The target is a HutD family protein from Cryobacterium. Its binding site spans a short N-terminal helix, strands carrying charged and hydrophobic side chains, and several loops. The binder is a 116-residue nanobody, numbered sequentially along its chain rather than by an antibody scheme. Every structure and binding outcome here is computed, not measured.

Target sequence: MSIAAEEDGVDADGVPPRSIRFADLPRQSLDQGRGSAREVWADLDPDLTLRWQLRVLEIKDSTGLLVGPAGTHHFVVGLAGPQVAVRNTESSRVLRRDHVMPVLSATVYFERPKLRPPGASSLIVLTFAAGTEPPEFAIRTTPPDTALAAGTQLLLTLRGTVRVDGVEAAPGTALLLDPNRSHPLQAASAQLLTVHRPGSQPEP

Starting nanobody: QLQLVESGGGLVQAGGSLRLSCTASGSFDHMGWFRQGPGKEREFVAYIYVHLDYTYYADSVKGRFTISRDNAKNTLYLQMNSLKSEDTAVYYCAAPDPTPAGSSVWGKGTRVTVSS

Predicted starting complex, target first:
């Protein structure tokens, strides 16, 4: 069970989602100031062992480097701004905003076009220990009748706006959800990124 | 490496209050309190994620204990009210390793004894 799943003072059927605005998060310098990272959420077990960490990264230069801890892997998704690619020794693959790219290396090398437009590129990175079962990290397009299954821990809005239990989420915001219940969505069509605990098919 | 030192333990009567402190050698993002009673396994008490001011408590202490922090002093607190004999334990603060699946850092503990 994740420590992060519950809030004080309200029973399980009354806990509202908690909104996390990326603008309020502290920035850490990335790659000697060439970019920044902000931790949106970290999933901890009851012994305070970190299971996974979700961050928003910004890259402002033609290249960027994420040096993760040894023994970690990542899921990566493009979020906003000019396109970014992940490069290895033989290839360069463009990050899509509708597809999760697994990166089976602690270090991730990013490229942007040399004649770059103004502004930063932003992306989402979920980092987890290699050899562990990662959470389900998935992109979804929602119609109005969609519910997020029990087991869903975190919701990010990539495009559009959704409402969960009266709490609105739009791009630049994540919602921390109660994983012990399903969450009906109130929205027009939206594109979402969800983090769901591993290993089970959820039941509403 | 982060170093953690607890203080504030002591003897207190049931129904009384006590505040524990945990001083860290540097800034922290995640921190928790644990306890180990006589003949028992160590158990979770309370947790804080500093950047969101998010807190979480074990059911056995909800409504009685409050975790808080003072960022300027790199200090974590546990305010314990309405103490019961079952709260008698050595109390530890701990911080997770920033690496997923890494080992947590622990303090040496401070003893709390609740007498009737």
């Amino acid at each position: 069970m994740s420590i992060a799943a519950e809030e004080d003072g309200v029973d399980a059927d009354g806990v509202p989602p908690r909104s996390i605005r990326f603008a309020d998060l502290p920035r850490q310098s990335l790659d000697q100031g060439r970019g920044s990272a902000r931790e949106v959420w970290a999933d901890l077990d009851p012994d305070l062992t970190l299971r996974w960490q979700l961050r928003v990264l910004e890259i402002k230069d033609s290249t960027g480097l994420l040096v993760g801890p040894a023994g970690t892997h990542h899921f990566v998704v493009g979020l906003a701004g000019p396109q970014v690619a992940v490069r290895n020794t033989e290839s360069s693959r463009v990050l899509r905003r509708d597809h999760v790219m697994p990166v089976l290396s602690a270090t991730v090398y990013f490229e942007r076009p040399k004649l770059r437009p103004p502004g930063a590129s932003s992306l989402i990175v979920l980092t987890f220990a290699a050899g562990t079962e990662p959470p389900e990290f998935a992109i979804r397009t929602t119609p109005p009748d969609t519910a997020l299954a029990a087991g869903t821990q975190l919701l990010l809005t990539l495009r559009g706006t959704v409402r969960v239990d009266g709490v609105e989420a739009a791009p630049g915001t994540a919602l921390l959800l109660d994983p012990n219940r399903s969450h009906p969505l109130q929205a027009a069509s939206a594109q979402l990124l969800t983090v769901h605990r591993p290993g089970s098919q959820p039941e509403p | 490496q982060l170093q953690l030192v607890e203080s504030g333990g002591g003897l207190v009567q049931a129904g009384g209050s006590l505040r524990l402190s945990c001083t860290a050698s540097g800034s922290f993002d995640h921190m928790g309190w644990f306890r180990q009673g006589p003949g028992k396994e160590r158990e979770f008490v309370a947790y804080i994620y500093v950047h969101l001011d998010y807190t979480y408590y074990a059911d056995s202490v909800k409504g009685r204990f409050t975790i808080s922090r003072d960022n300027a002093k790199n200090t974590l607190y546990l305010q314990m009210n309405s103490l019961k004999s079952e709260d008698t334990a050595v109390y530890y603060c701990a911080a997770p390793d920033p690496t997923p699946a890494g080992s947590s850092v622990w303090g040496k503990g401070t003893r709390v004894t609740v007498s009737s």

## Tyr49→Arg

What does Tyr49→Arg do beside the target's Glu39?

It is predicted to improve binding. Tyrosine hydrogen-bonds to target Glu39 and rests against Trp41. Arginine forms a salt bridge with Glu39 and bonds to the backbone of both Glu39 and Val40. These polar contacts probably outweigh the lost packing, including that of binder His30 on target Leu44. This variant becomes the parent sequence, the basis for comparison.

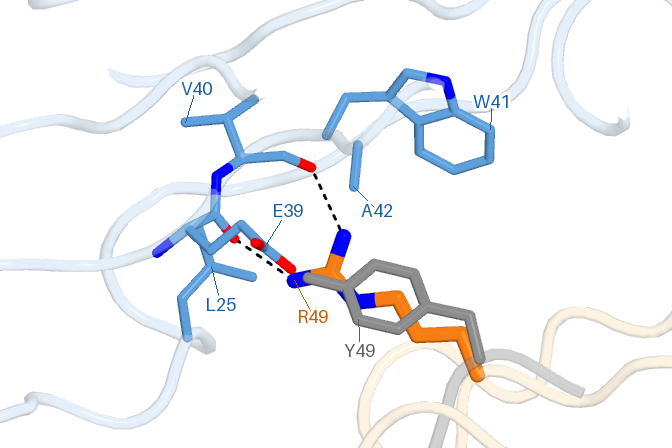
Tyr49→Arg near target Glu39, Val40 and Trp41, with the old side chain gray, the new one orange and target residues blue. Here and below, any dashes link polar atoms that lie close in one sampled model; the description keeps to bonds found in a majority of the models.

## Pro100→Asp and Ser104→Asn

How do Pro100→Asp and Ser104→Asn fare together?

Predicted affinity decreases. Proline lies against target Leu50, Gln53 and Thr127, whereas aspartate only grazes Pro69 and Ala70. The hydrogen bond from binder position 104 moves from the target backbone at Leu48 to Asp47. Neither replacement can be blamed alone, and neither is kept.

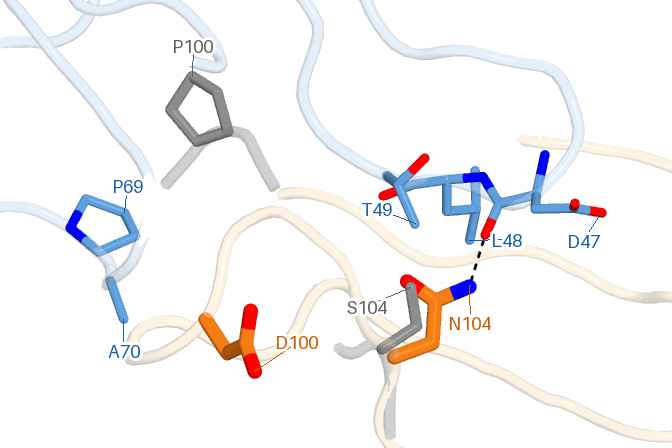
Pro100→Asp and Ser104→Asn near target Asp47, Leu48, Pro69 and Ala70, with the old binder overlaid on the new pose.

## Tyr56→Phe

Does removing a hydroxyl through Tyr56→Phe matter?

The score is essentially unchanged. Both rings contact target Ile3 and Glu6, so tyrosine's hydrogen bond to Glu6 appears dispensable. The parent sequence retains Tyr56.

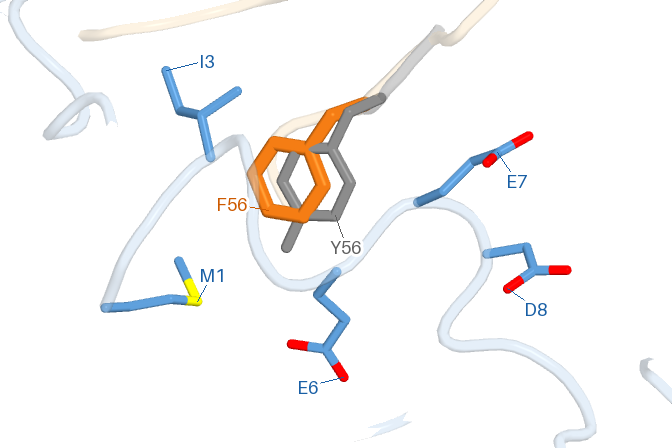
Tyr56→Phe beside target Ile3 and Glu6.

## His51→Asn

What follows from His51→Asn?

The variant is superior by the score and becomes the parent sequence. Histidine and the smaller asparagine both sit against target Pro26, so the contacts do not explain the gain.

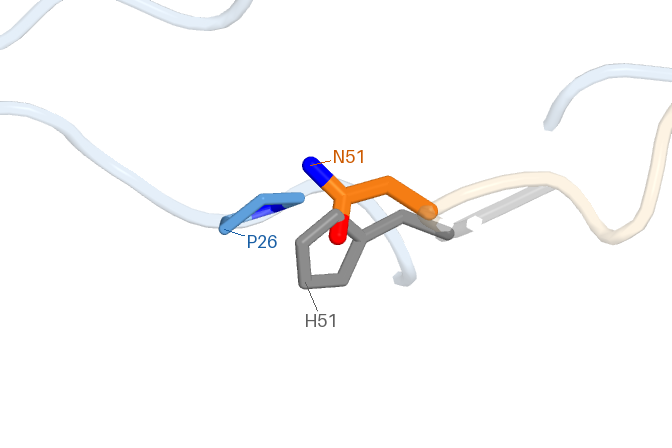
His51→Asn beside target Pro26.

## Asn51→Met and Ala101→Met

What is the effect of Asn51→Met with Ala101→Met?

Predicted affinity decreases sharply. Binder position 51 still touches target Pro26. Met101 exchanges alanine's contact with target Ala129 for Leu50, Pro69, Thr72 and Thr127, while binder Pro100 loses target Thr127 and Phe128. Crowding is plausible, though the replacements are not tested separately. Both are dropped.

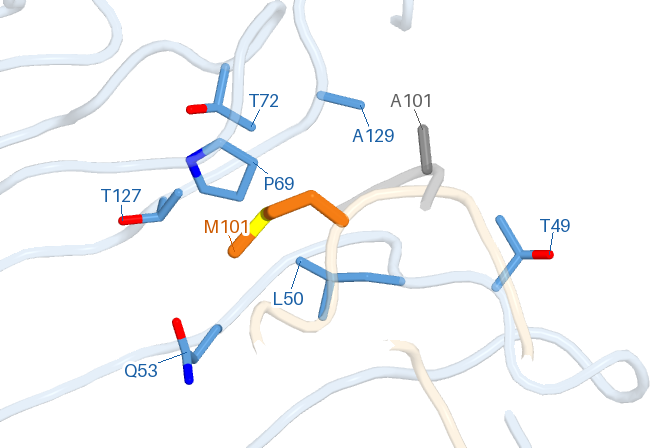
Ala101→Met among target Leu50, Pro69, Thr72 and Thr127.

## Arg49→Val

How does the interface respond to Arg49→Val?

The replacement is predicted to impair binding severely, so Arg49 stays. Valine cannot reproduce arginine's salt bridge or hydrogen bonds, and a nonpolar group probably suits the surroundings of target Glu39 poorly. The variant cannot be placed reliably, leaving its contacts unknown.

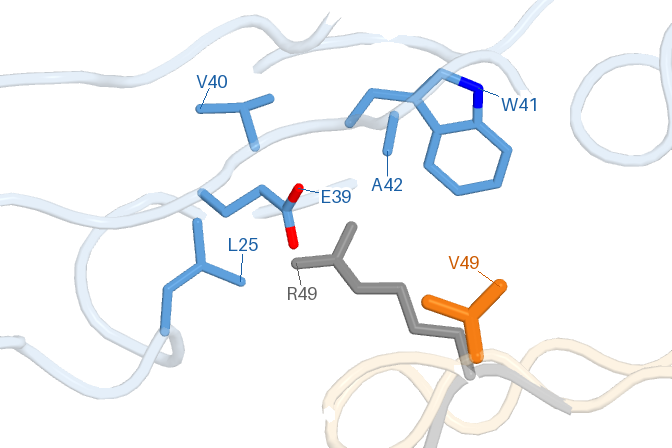
Arg49→Val near target Glu39 and Trp41, with the variant overlaid on the earlier pose.

## Tyr54→Phe and Pro98→Leu

What happens when Tyr54→Phe accompanies Pro98→Leu?

The pair is inferior by the score and is set aside. Without its hydroxyl, binder residue 54 loses hydrogen bonds to the target backbone at Ala4 and Glu6, along with packing against Arg18 and Leu176. Leu98, like proline, only skims the target. The losses at position 54 seem the likelier cause.

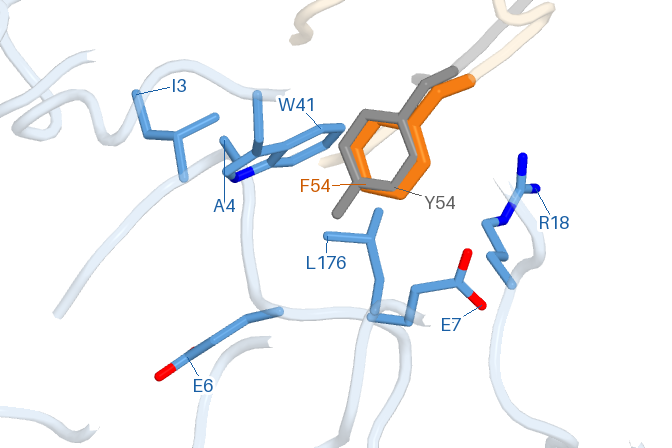
Tyr54→Phe among target Ala4, Glu6, Arg18 and Trp41.

## His30→Leu

What does His30→Leu change?

Predicted affinity decreases greatly, and no dependable binding arrangement emerges. Histidine hydrogen-bonds to target Glu39, which leucine's side chain cannot do, suggesting that this bond helps anchor the nanobody. His30 remains.

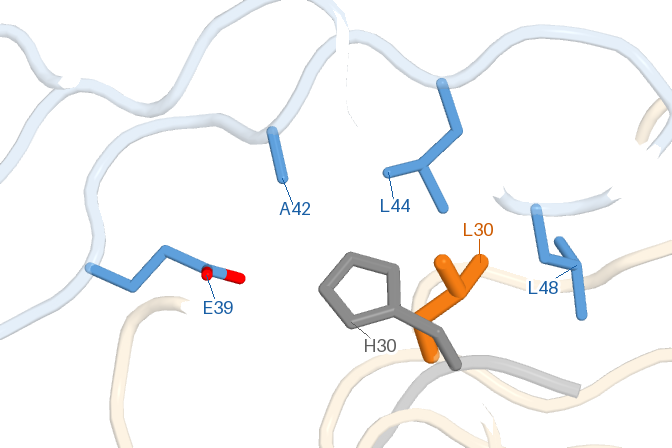
His30→Leu near target Glu39 and Leu44.

## Asn51→Ser and Pro100→Arg

How does Asn51→Ser with Pro100→Arg compare?

It is about level with the parent sequence, which stays. Serine preserves the contact with target Pro26. Arginine gives up proline's packing around target Leu50 and Phe128, but binder Thr99 and Ala101 gain backbone hydrogen bonds to target Ala70. These changes may offset each other.

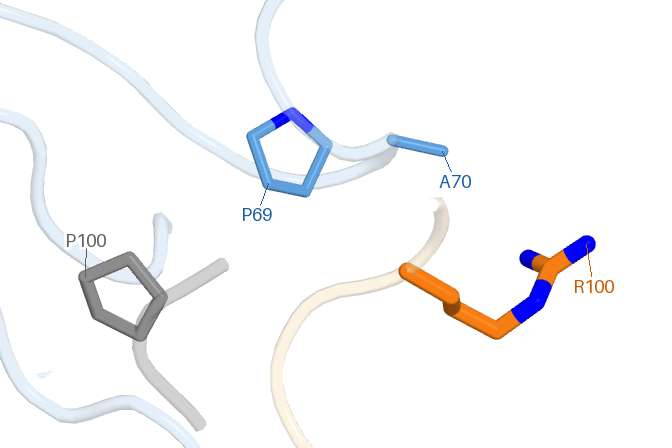
Pro100→Arg near target Pro69 and Ala70, with the old binder overlaid on the new pose.

## Pro98→Leu

What does Pro98→Leu do alone?

Predicted affinity hardly moves, and the replacement is not kept. Leucine approaches more of the target, including Ala42 and Leu44, without packing firmly. This points to Tyr54→Phe as the costly half of the earlier pair.

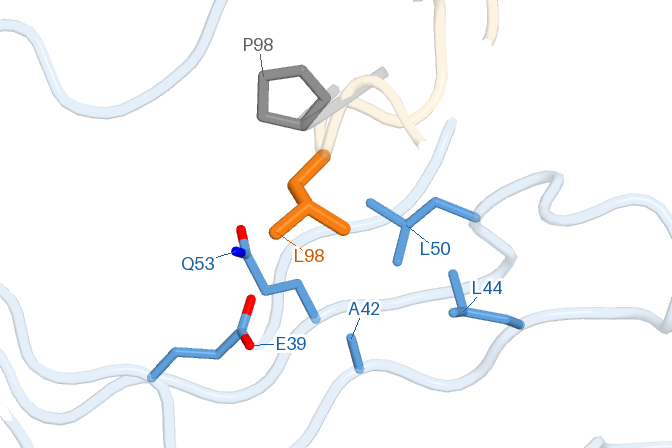
Pro98→Leu near target Ala42, Leu44, Leu50 and Gln53.

## Ala101→Val

Where does Ala101→Val leave the design?

It is inferior by the score, so alanine stays. Valine keeps target Ala129 and adds Pro69, Gly71 and Thr72, but binder Tyr54 loses its hydrogen bond and packing with target Ala4. The added bulk may shift the nanobody at the expense of contacts elsewhere.

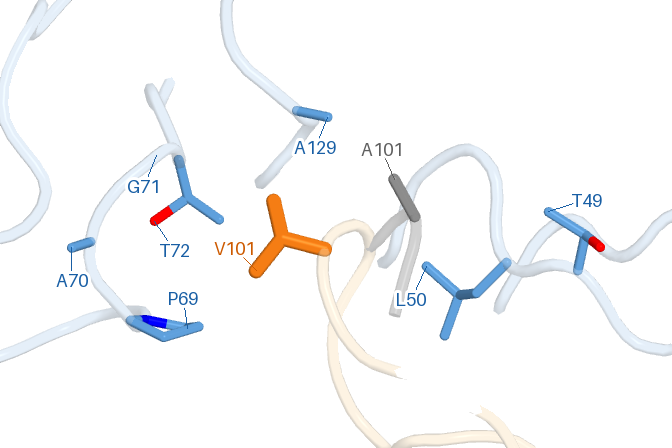
Ala101→Val among target Pro69, Gly71, Thr72 and Ala129.

## Arg49→His and Asp97→Asn

What comes of combining Arg49→His and Asp97→Asn?

They are predicted to impair binding substantially and are discarded. Histidine hydrogen-bonds to target Glu39 and touches Trp41, but lacks arginine's salt bridge and backbone bonds. Binder position 97 only brushes target Leu50 in either form. The contacts implicate position 49, although Asp97 could matter to the binder's own loop.

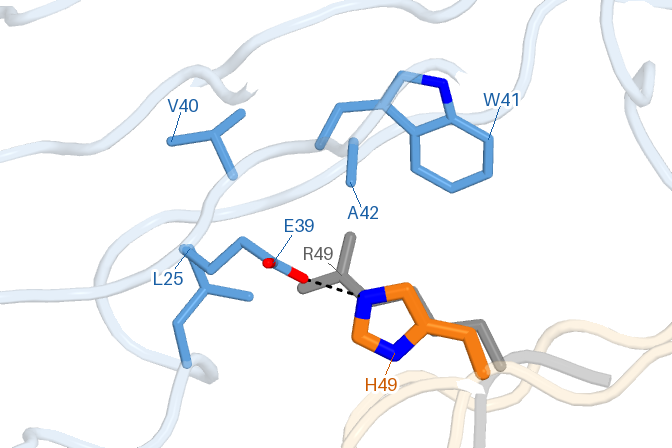
Arg49→His beside target Glu39, Val40 and Trp41.

## Arg49→Asn and Leu52→Val

How does Arg49→Asn fare alongside Leu52→Val?

Predicted affinity increases, and both enter the parent sequence. Asn49 makes little contact and the salt bridge disappears, but binder Asn51 now hydrogen-bonds to target Glu39, and binder Asp29 no longer sits near that like charge. Val52 keeps the backbone bond to target Arg18 and packing with Ile20 and Trp41, losing Leu25. The smaller side chains may let their neighbours settle better, though neither earns the credit alone.

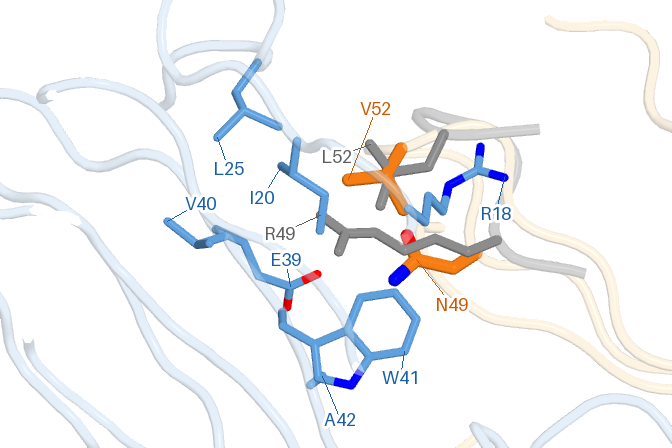
Arg49→Asn and Leu52→Val near target Arg18, Ile20, Glu39 and Trp41.

## Gly32→Trp and Pro98→Met

What results from Gly32→Trp with Pro98→Met?

The variant is far inferior by the score and is not kept. The original residues lie close to target Leu48 and Leu50. The nanobody now docks differently, with Trp32 against target Pro113, Leu115, Arg116 and Pro117, and Met98 against target Gln83. Tryptophan may be too large for the original arrangement, but its effect is not isolated.

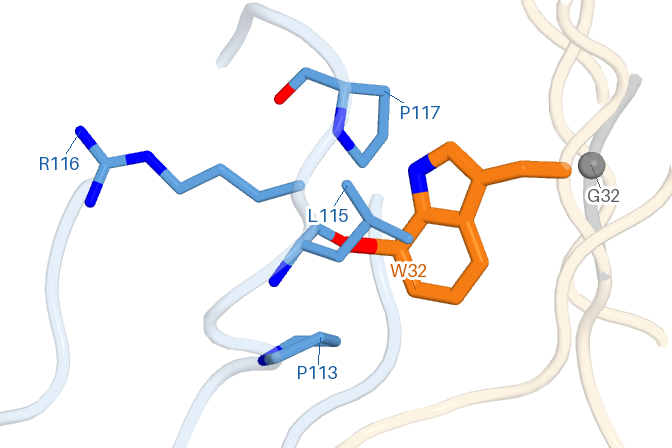
Gly32→Trp near target Pro113, Leu115, Arg116 and Pro117, with the old binder overlaid on the new pose.

## Ala94→Ser and Pro100→Thr

What do Ala94→Ser and Pro100→Thr do together?

They are predicted to improve binding and are carried forward. Ser94 only grazes target Asp47 and Leu48. Threonine gives up proline's packing around target Leu50 and Phe128. Binder Ala101 loses its backbone bond to target Leu50, while binder Thr99 gains one to target Ala70 and binder His30 regains target Leu44. Loop rearrangement may explain the gain, but the two replacements' shares are unknown.

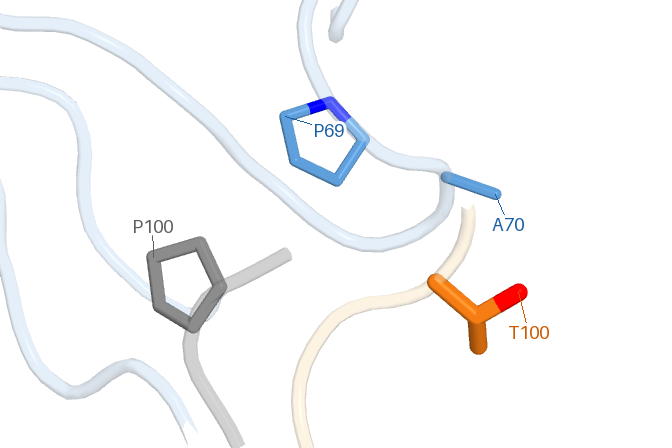
Pro100→Thr near target Pro69 and Ala70, with the old binder overlaid on the new pose.

## The resulting design

The best design overall is: QLQLVESGGGLVQAGGSLRLSCTASGSFDHMGWFRQGPGKEREFVAYINVNVDYTYYADSVKGRFTISRDNAKNTLYLQMNSLKSEDTAVYYCSAPDPTTAGSSVWGKGTRVTVSS

It differs from the start by Tyr49→Asn, His51→Asn, Leu52→Val, Ala94→Ser and Pro100→Thr. It is far superior by the score, and its interface is predicted with confidence.

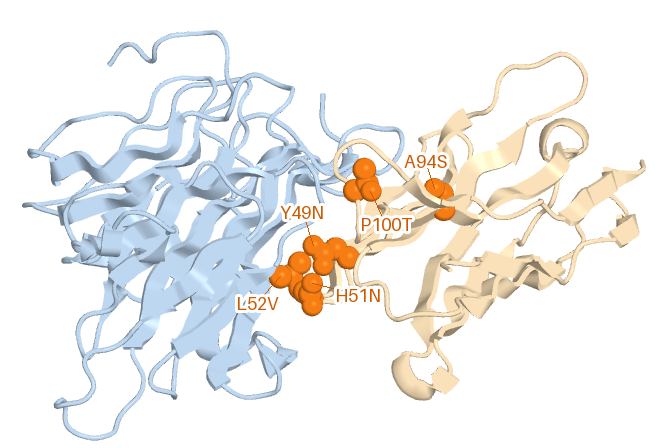
The final complex, with the target pale blue, the binder pale orange and side chains that differ from the start as orange spheres.

The predictions favor polar partners for target Glu39, supplied by binder His30 and Asn51. At binder position 49 they favor arginine or, better, asparagine paired with Val52. Binder Val52 and Tyr54 cover target Trp41, and Tyr54 appears to need its hydroxyl, whereas either tyrosine or phenylalanine serves at 56. Binder Phe34, Tyr47 and Pro96 provide hydrophobic contact around target Leu48, though none is varied.

In the binder loop at 99–101, the favored design has backbone bonds to target Ala70, a small Ala101, and Thr100 accompanied by Ser94. The predictions argue against leucine at 30, valine at 49 and added bulk at 101. On paired evidence only, they also disfavor tryptophan at 32, histidine at 49 and aspartate at 100.